The target was a chalcone isomerase domain-containing protein from a Chthoniobacterales bacterium.

Target sequence: MIRCGHQLFFLLCAVGFTAAAVGDELLPGSTHRLVFRDVDGHDLSTAEGRVTIITVVTRRNEEKAREIAALVPEYAVGDPQYRYITMVNFQQKLARPLHGLTRAIIRRRLDAEARDLQERYTERQLTRDARQDVSVVADFDGRALAQLGLSPDTDEIAVFVFNRQGKLIARWSDVPPPDALPKAIAAAEQRVQ

Starting minibinder: EDEELKEEFLEFSDEFVEDPENSEEQVEQLLELKKELLENGKMNDFMKFIFKVFRLIKARFRR

Predicted structure:
Amino acid sequence: MIRCGHQLFFLLCAVGFTAAAVGDELLPGSTHRLVFRDVDGHDLSTAEGRVTIITVVTRRNEEKAREIAALVPEYAVGDPQYRYITMVNFQQKLARPLHGLTRAIIRRRLDAEARDLQERYTERQLTRDARQDVSVVADFDGRALAQLGLSPDTDEIAVFVFNRQGKLIARWSDVPPPDALPKAIAAAEQRVQ
Amino acid sequence: EDEELKEEFLEFSDEFVEDPENSEEQVEQLLELKKELLENGKMNDFMKFIFKVFRLIKARFRR
């Protein structure tokens, strides 16, 4: 029987698992079933048959977020085969009593963004509810970021593209080159029959 | 910059208070922030943080 009281030996094993394995496991080519809870309370998975694009941003990344949004192909917006997740890294700077209010504030912002997106869907003759296509994950404590091998302490942007089975196709720690994000999305669309 | 954020916060807070989807507790928390803003004449760190996140979300969806 392993003694856990002295070493917190179990915890030391967990240290190895928290520091090295998580960060190193997210290299392109490996498959990951990751699950995130969005601000609407829905669980979003990278392995549910949808191409998943995740952009991780801090409050300081407005311009880069705009640049990345401009790189997403129009055909990937409003098609349920794709899921674009915006993950906000709060850098652990918000006190716990403010988390619920923050999620509610974000939900109201998303309602407004969805109304604008719905107008674009109507112009394209899409009947899909645009609110289902505006997904935000709020990371207050670093747990969602840890699944991506990221520390909450950074201001760096991150972009991930997963295929339908959760295989990581590409990742960047800055705005992707102009052709790279669309190319990665197209590569992630491929089905293996 | 702060003046633009102050105006955005006040407009947002009026909409938030009127939205029935928000809980009474959330409305009370927001009204405390609004009261603090009006008494001090400047946004606190939380208000500034949240409205930077607002602009981030808006930029993401290409308005």
């Amino acid at each position: 029987m392993i003694r856990c009281g002295h070493q917190l030996f179990f915890l030391l094993c967990a240290v190895g698992f928290t520091a090295a394995a998580v960060g190193d496991e997210l290299l392109p080519g490996s498959t990951h079933r990751l699950v995130f809870r969005d601000v609407d309370g829905h669980d979003l998975s990278t392995a549910e048959g949808r191409v998943t694009i995740i952009t991780v941003v801090t409050r300081r990344n407005e311009e880069k977020a705009r640049e990345i949004a401009a790189l997403v192909p129009e055909y990937a917006v409003g098609d349920p085969q794709y899921r674009y997740i915006t993950m906000v890294n709060f850098q652990q700077k918000l006190a716990r009593p403010l988390h619920g209010l923050t999620r509610a504030i974000i939900r109201r912002r998303l309602d407004a963004e969805a109304r604008d997106l719905q107008e674009r869907y109507t112009e394209r003759q899409l009947t899909r509810d645009a609110r289902q296509d505006v997904s935000v994950v709020a990371d207050f404590d670093g747990r969602a970021l840890a699944q991506l091998g990221l520390s909450p302490d950074t201001d760096e942007i991150a972009v991930f593209v997963f295929n339908r089975q959760g295989k990581l196709i590409a990742r960047w720690s800055d705005v992707p080159p102009p052709d790279a994000l669309p190319k990665a999305i197209a590569a992630a669309e491929q089905r293996v029959q | 910059e702060d003046e633009e954020l102050k105006e955005e916060f006040l407009e947002f807070s009026d909409e938030f208070v009127e939205d029935p989807e928000n809980s009474e507790e959330q409305v009370e928390q927001l009204l405390e922030l609004k009261k603090e803003l009006l008494e001090n004449g400047k946004m606190n760190d939380f208000m500034k943080f949240i409205f930077k996140v607002f602009r981030l979300i808006k930029a993401r969806f290409r308005r």

Every structure and binding outcome described here was predicted computationally, not measured.

The first mutant carried the binder replacements Asn22Leu and Phe46Asp. Asn22, in a loop, had hydrogen-bonded to target Arg108, while Phe46, in helix 3, had rested against target Leu94, Leu98 and Leu101. Predicted affinity was higher than for the starting binder. Leu22 only grazed the target, but Asp46 kept the Leu94 contact and formed a salt bridge with target Arg59. That charge pairing may have helped, though neither replacement was tested alone. This mutant became the working design.

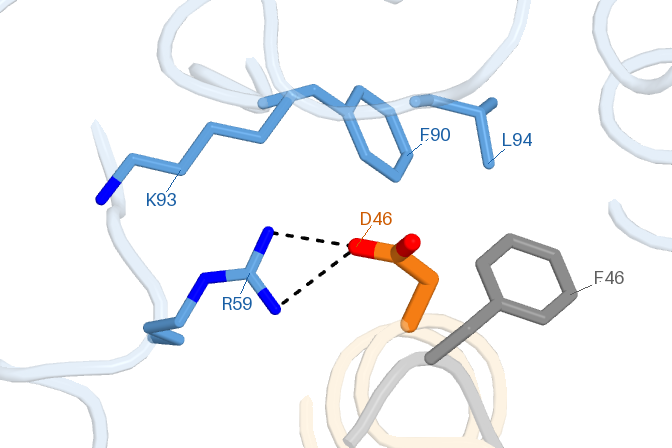
Phe46Asp near target Arg59, Phe90, Lys93 and Leu94, with the old binder overlaid on the new pose (old side chain gray, new orange, target residues blue). These views use one predicted model apiece and draw its polar contacts as dashes; the discussion ignores those that don't recur across predictions.

Glu8Trp and Lys58Tyr came next. Glu8, in helix 1, had formed a salt bridge with target Arg109, and Lys58, in helix 3, had touched target Glu113. The pair was expected to reduce affinity and was dropped. Trp8 found no lasting contact, and Tyr58 lay against Arg109. Aromatic bulk was probably a poor substitute for complementary charge here.

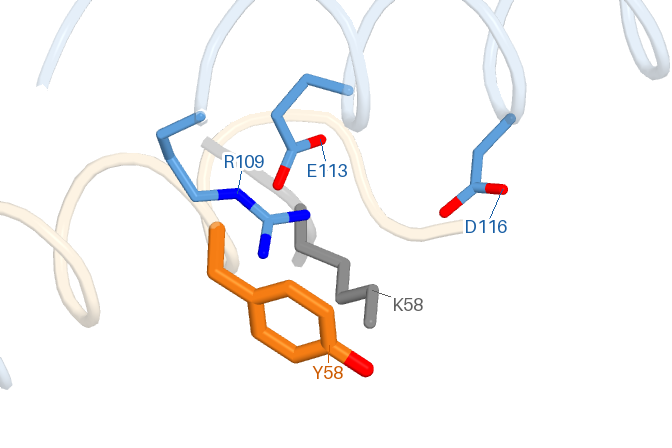
Lys58Tyr beside target Arg109, Glu113 and Asp116.

Asp19Ser removed a loop salt bridge to target Arg108, while Lys52Phe changed a helix 3 residue that had touched target Glu62. Together they were predicted to stabilize the complex. Ser19 scarcely reached Arg108, but Phe52 settled among target Val57, Thr58, Arg59, Glu62 and Val88, suggesting that its ring filled a partly hydrophobic site. The pose shifted, and binder Asp46 exchanged its salt bridge for a hydrogen bond to the backbone of target Ala95. Both replacements joined the working design.

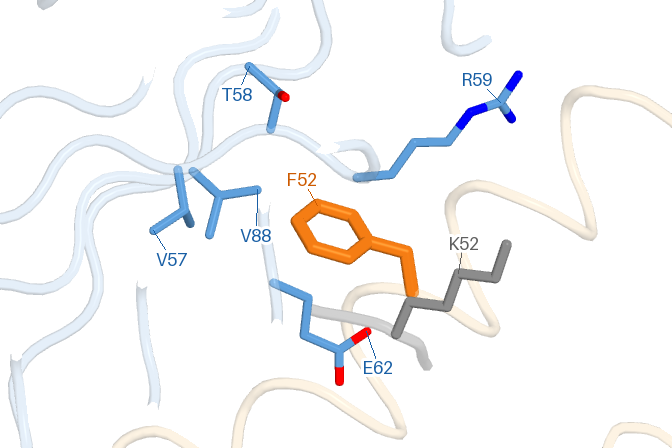
Lys52Phe among target Val57, Thr58, Arg59, Glu62 and Val88, with the old binder overlaid on the new pose.

Ser19Tyr and Phe52Tyr revisited those positions, one at the fringe of target Arg108, the other reaching target Val57 and Val88. Predicted affinity fell below that of the working design. Tyr19 leaned on Arg108 and hydrogen-bonded to target Asp111, but Tyr52 retained only target Arg59. Its hydroxyl may have been hard to accommodate beside the valines. Neither replacement was kept.

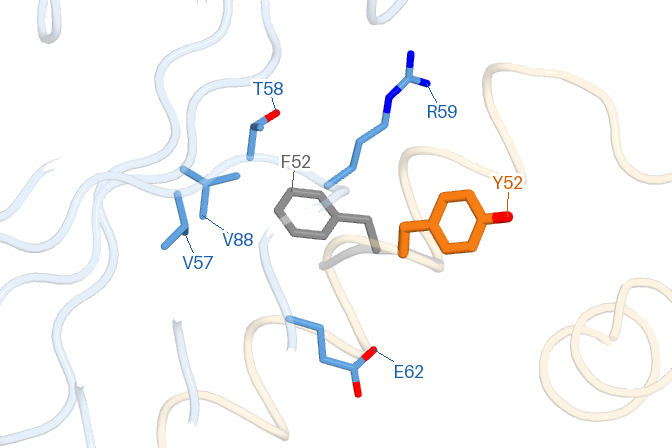
Phe52Tyr with target Val57, Thr58, Arg59, Glu62 and Val88.

Asp46Pro and Leu56Arg both lay in helix 3. Asp46 had contacted target Leu94, Leu98 and the Ala95 backbone, and Leu56 had touched target Val57. This mutant was predicted to destabilize the complex greatly and was discarded. Pro46 met target Phe90 and Leu94 without the hydrogen bond, while Arg56 lay against target Glu62, near the like-charged Arg66. Binder Phe52 also lost both valines, so repulsion and poorer packing may each have contributed.

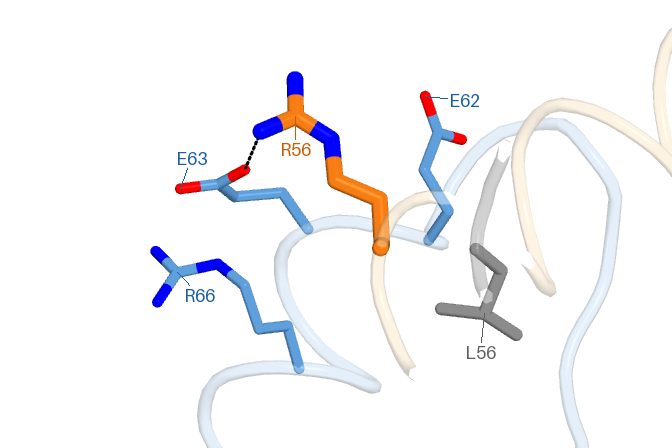
Leu56Arg near target Glu62, Glu63 and Arg66, with the old binder overlaid on the new pose.

Another mutant combined Phe16Thr and Gln26His. Phe16, in helix 1, had covered target Ala104, Ile105 and Arg108, and Gln26, in helix 2, had touched target Leu101. Predicted affinity was lower, so the working design stood. His26 kept Leu101 and added target Gly100, whereas Thr16 merely brushed Arg108. Threonine was probably too small to cover that face of the target helix.

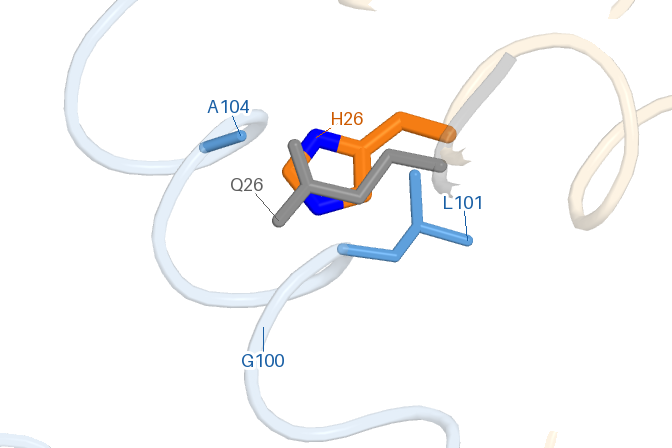
Gln26His beside target Gly100, Leu101 and Ala104.

Ile50Trp was paired with Leu56Arg in helix 3. Ile50 had lightly contacted target Leu98, Thr102 and Ile105, and Leu56 had rested on target Val57. The combination was expected to reduce affinity sharply and was set aside. Trp50 met target Leu101 and Ile105 and hydrogen-bonded to Thr102. Arg56 formed a salt bridge with target Glu62 but again left Val57 and approached target Arg66. Arginine thus seemed ill suited to position 56, although it was never tested alone.

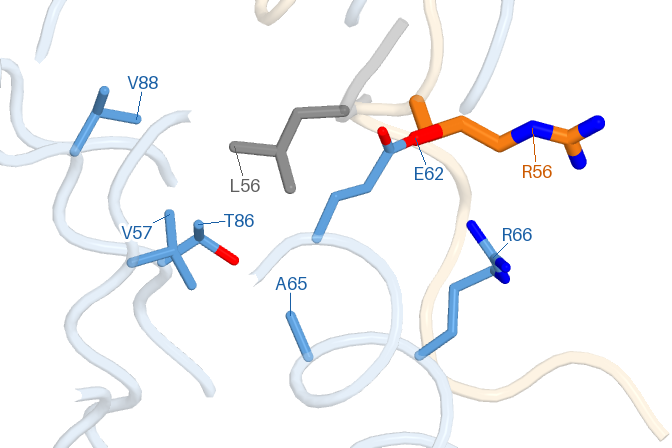
Leu56Arg with target Val57, Glu62, Ala65, Arg66, Thr86 and Val88.

Phe16Glu removed the ring lying over target Ala104, Ile105 and Arg108, and Val53Ile enlarged a helix 3 residue touching target Phe90 and Ile106. Predicted affinity was much lower, and neither was retained. Glu16 made salt bridges with target Arg108 and Arg109, and Ile53 added target Val88. The new charge pairs may not have repaid the lost hydrophobic cover, or isoleucine may have crowded its site.

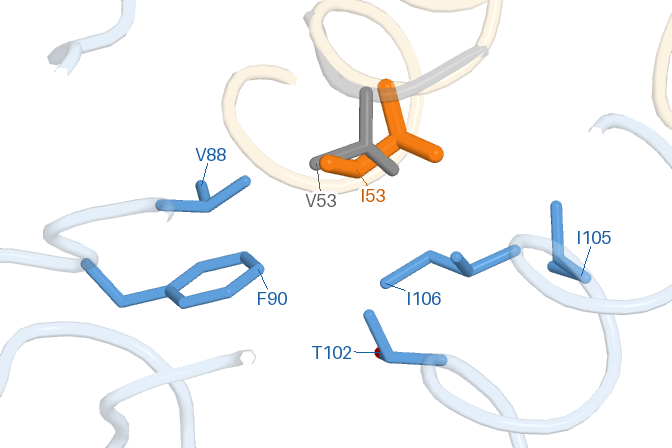
Val53Ile among target Val88, Phe90, Thr102, Ile105 and Ile106.

Phe16Ser and Glu21Val altered two partners of target Arg108: the helix 1 ring lying against it and a loop glutamate pairing with its charge. They were predicted to destabilize the complex severely and were dropped. Ser16 hydrogen-bonded to Arg108, and Val21 had no persistent partner. A hydrogen bond apparently could not replace both aromatic packing and a salt bridge.

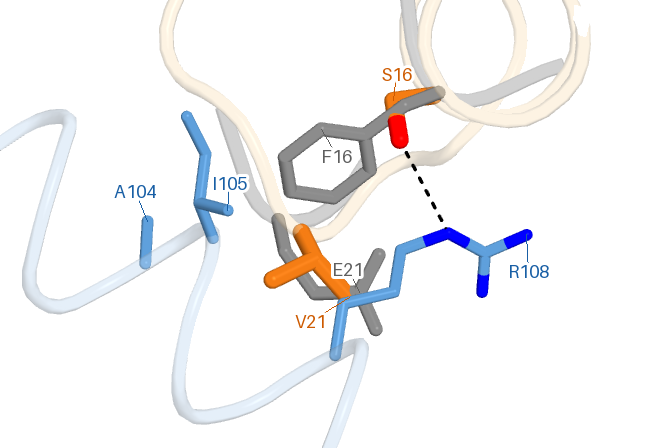
Phe16Ser and Glu21Val near target Ala104, Ile105 and Arg108.

Phe52Asp came with Arg62Ala. Phe52 had occupied the site around target Val57 and Val88, while binder Arg62, in the terminal loop, had sat near the similarly charged target Arg120. The mutant was expected to reduce affinity and was not adopted. Ala62 made no steady contact, and Asp52 touched only target Arg59, forming a salt bridge. Losing the ring's packing probably outweighed any electrostatic gain.

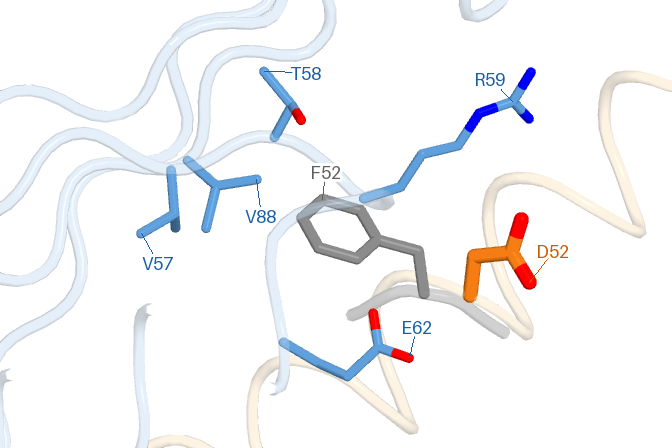
Phe52Asp with target Val57, Thr58, Arg59, Glu62 and Val88.

Phe12Trp and Arg55Tyr followed. Phe12, in helix 1, had contacted target Ile105, Arg108 and Arg109, and Arg55, in helix 3, had formed a salt bridge with target Glu62 near target Arg66. Predicted affinity was essentially unchanged, and the working design stayed. Trp12 kept the same partners, and Tyr55 still lay against Glu62. Removing the charge at position 55 may have cancelled an attraction and a repulsion together.

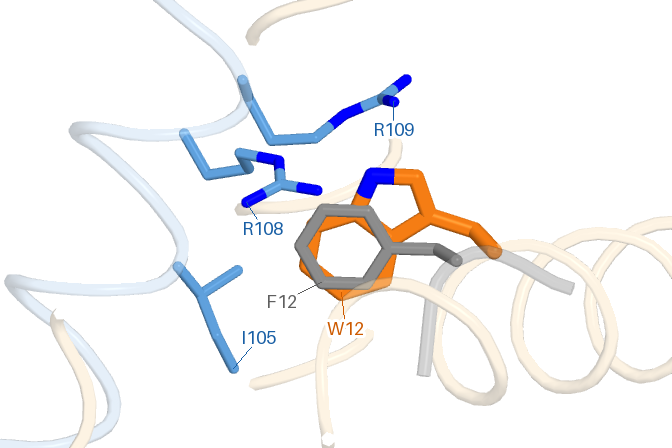
Phe12Trp beside target Ile105, Arg108 and Arg109.

Gln26Lys changed a neighbor of target Leu101, and Val53Tyr changed the residue against target Phe90 and Ile106. Predicted affinity dropped steeply, and both were discarded. Lys26 touched target Gly100, Leu101 and Ala104, but Tyr53 traded its former partners for target Val88, and binder Asp46 lost its hydrogen bond. Tyrosine was plausibly too large for the space valine had occupied.

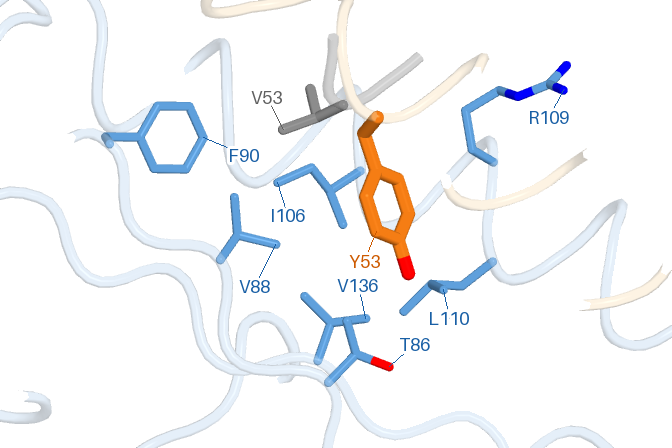
Val53Tyr among target residues including Val88, Phe90, Ile106 and Leu110.

Glu21Tyr and Arg63Ile both fell in loops. Glu21 had paired with target Arg108, whereas Arg63 had only skimmed target Arg120. These replacements were expected to reduce affinity greatly and were not kept. Tyr21 touched Arg108 and hydrogen-bonded to target Asp111, while Ile63 found no stable partner. The lost salt bridge was a likely cause, along with reduced packing by binder Phe12 and Phe16.

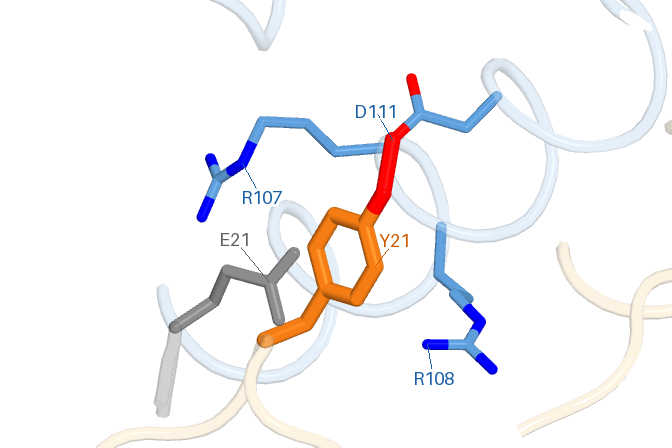
Glu21Tyr near target Arg107, Arg108 and Asp111.

Gln26His returned alongside Arg60Gly. Gln26 had touched target Leu101, and Arg60, at the end of helix 3, had hydrogen-bonded to target Thr86. The mutant was predicted to destabilize the complex strongly and was set aside. His26 again met target Gly100 and Leu101, while Gly60 only grazed target Ala69. Glycine removed the hydrogen bond and may also have loosened the helix.

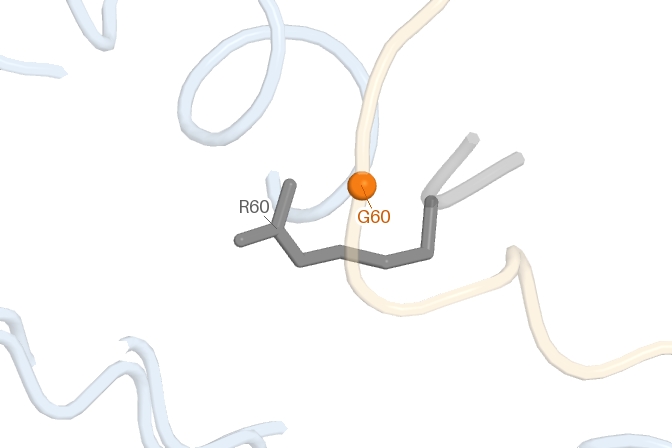
Arg60Gly, with the old binder overlaid on the new pose and no target residue close enough to draw.

Phe54Val and Arg55Ala shortened adjacent helix 3 side chains. Phe54 had lain against target Arg109 and hydrogen-bonded to it through its own backbone, and Arg55 had paired with target Glu62. Predicted affinity was far lower. Val54 still touched Arg109 but lacked the hydrogen bond, and Ala55 hardly reached Glu62. Since the earlier Tyr55 mutant had tolerated losing the salt bridge, reduced bulk or the missing hydrogen bond seemed the likelier cause.

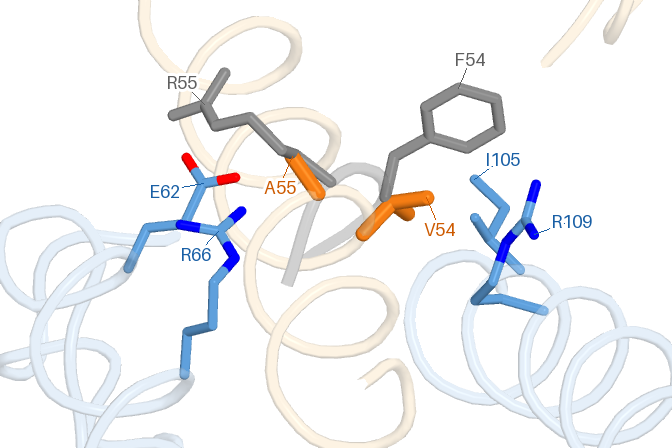
Phe54Val and Arg55Ala with target Glu62, Arg66, Ile105 and Arg109.

The best design overall was therefore the working design carrying Asp19Ser, Asn22Leu, Phe46Asp and Lys52Phe. Its interface was confidently modelled, and its predicted affinity was far higher than that of the starting binder.

Final sequence: EDEELKEEFLEFSDEFVESPELSEEQVEQLLELKKELLENGKMNDDMKFIFFVFRLIKARFRR

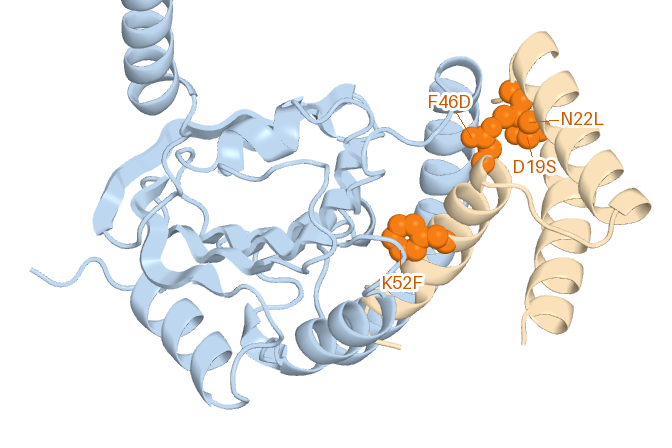
The whole final complex, with the target pale blue, the binder pale orange and side chains that differ from the start as orange spheres.

The predictions favored hydrophobic packing supported by well-placed polar contacts, although paired replacements left each position's preference an inference. Binder helix 1 did best with aromatic rings over target Ile105 and Arg108: phenylalanine at 16, and phenylalanine or tryptophan at 12. Binder Glu8 and Glu21 complemented target Arg109 and Arg108, respectively. Along helix 3, the favored nonpolar residues were Phe52 and Leu56 near target Val57, a compact Val53 against target Phe90 and Ile106, and Phe54 on target Arg109. Binder Asp46 and Arg60 supplied hydrogen bonds, and a long side chain at 55 reached target Glu62.

The predictions argued against small or charged residues at binder position 16, polar groups at 52, extra bulk at 53, arginine at 56, glycine at 60, shortening 54 and 55 together, and removing the negative charge at 21. Mutants that gained salt bridges at 16, 52 or 56 at the cost of hydrophobic packing all had lower predicted affinity.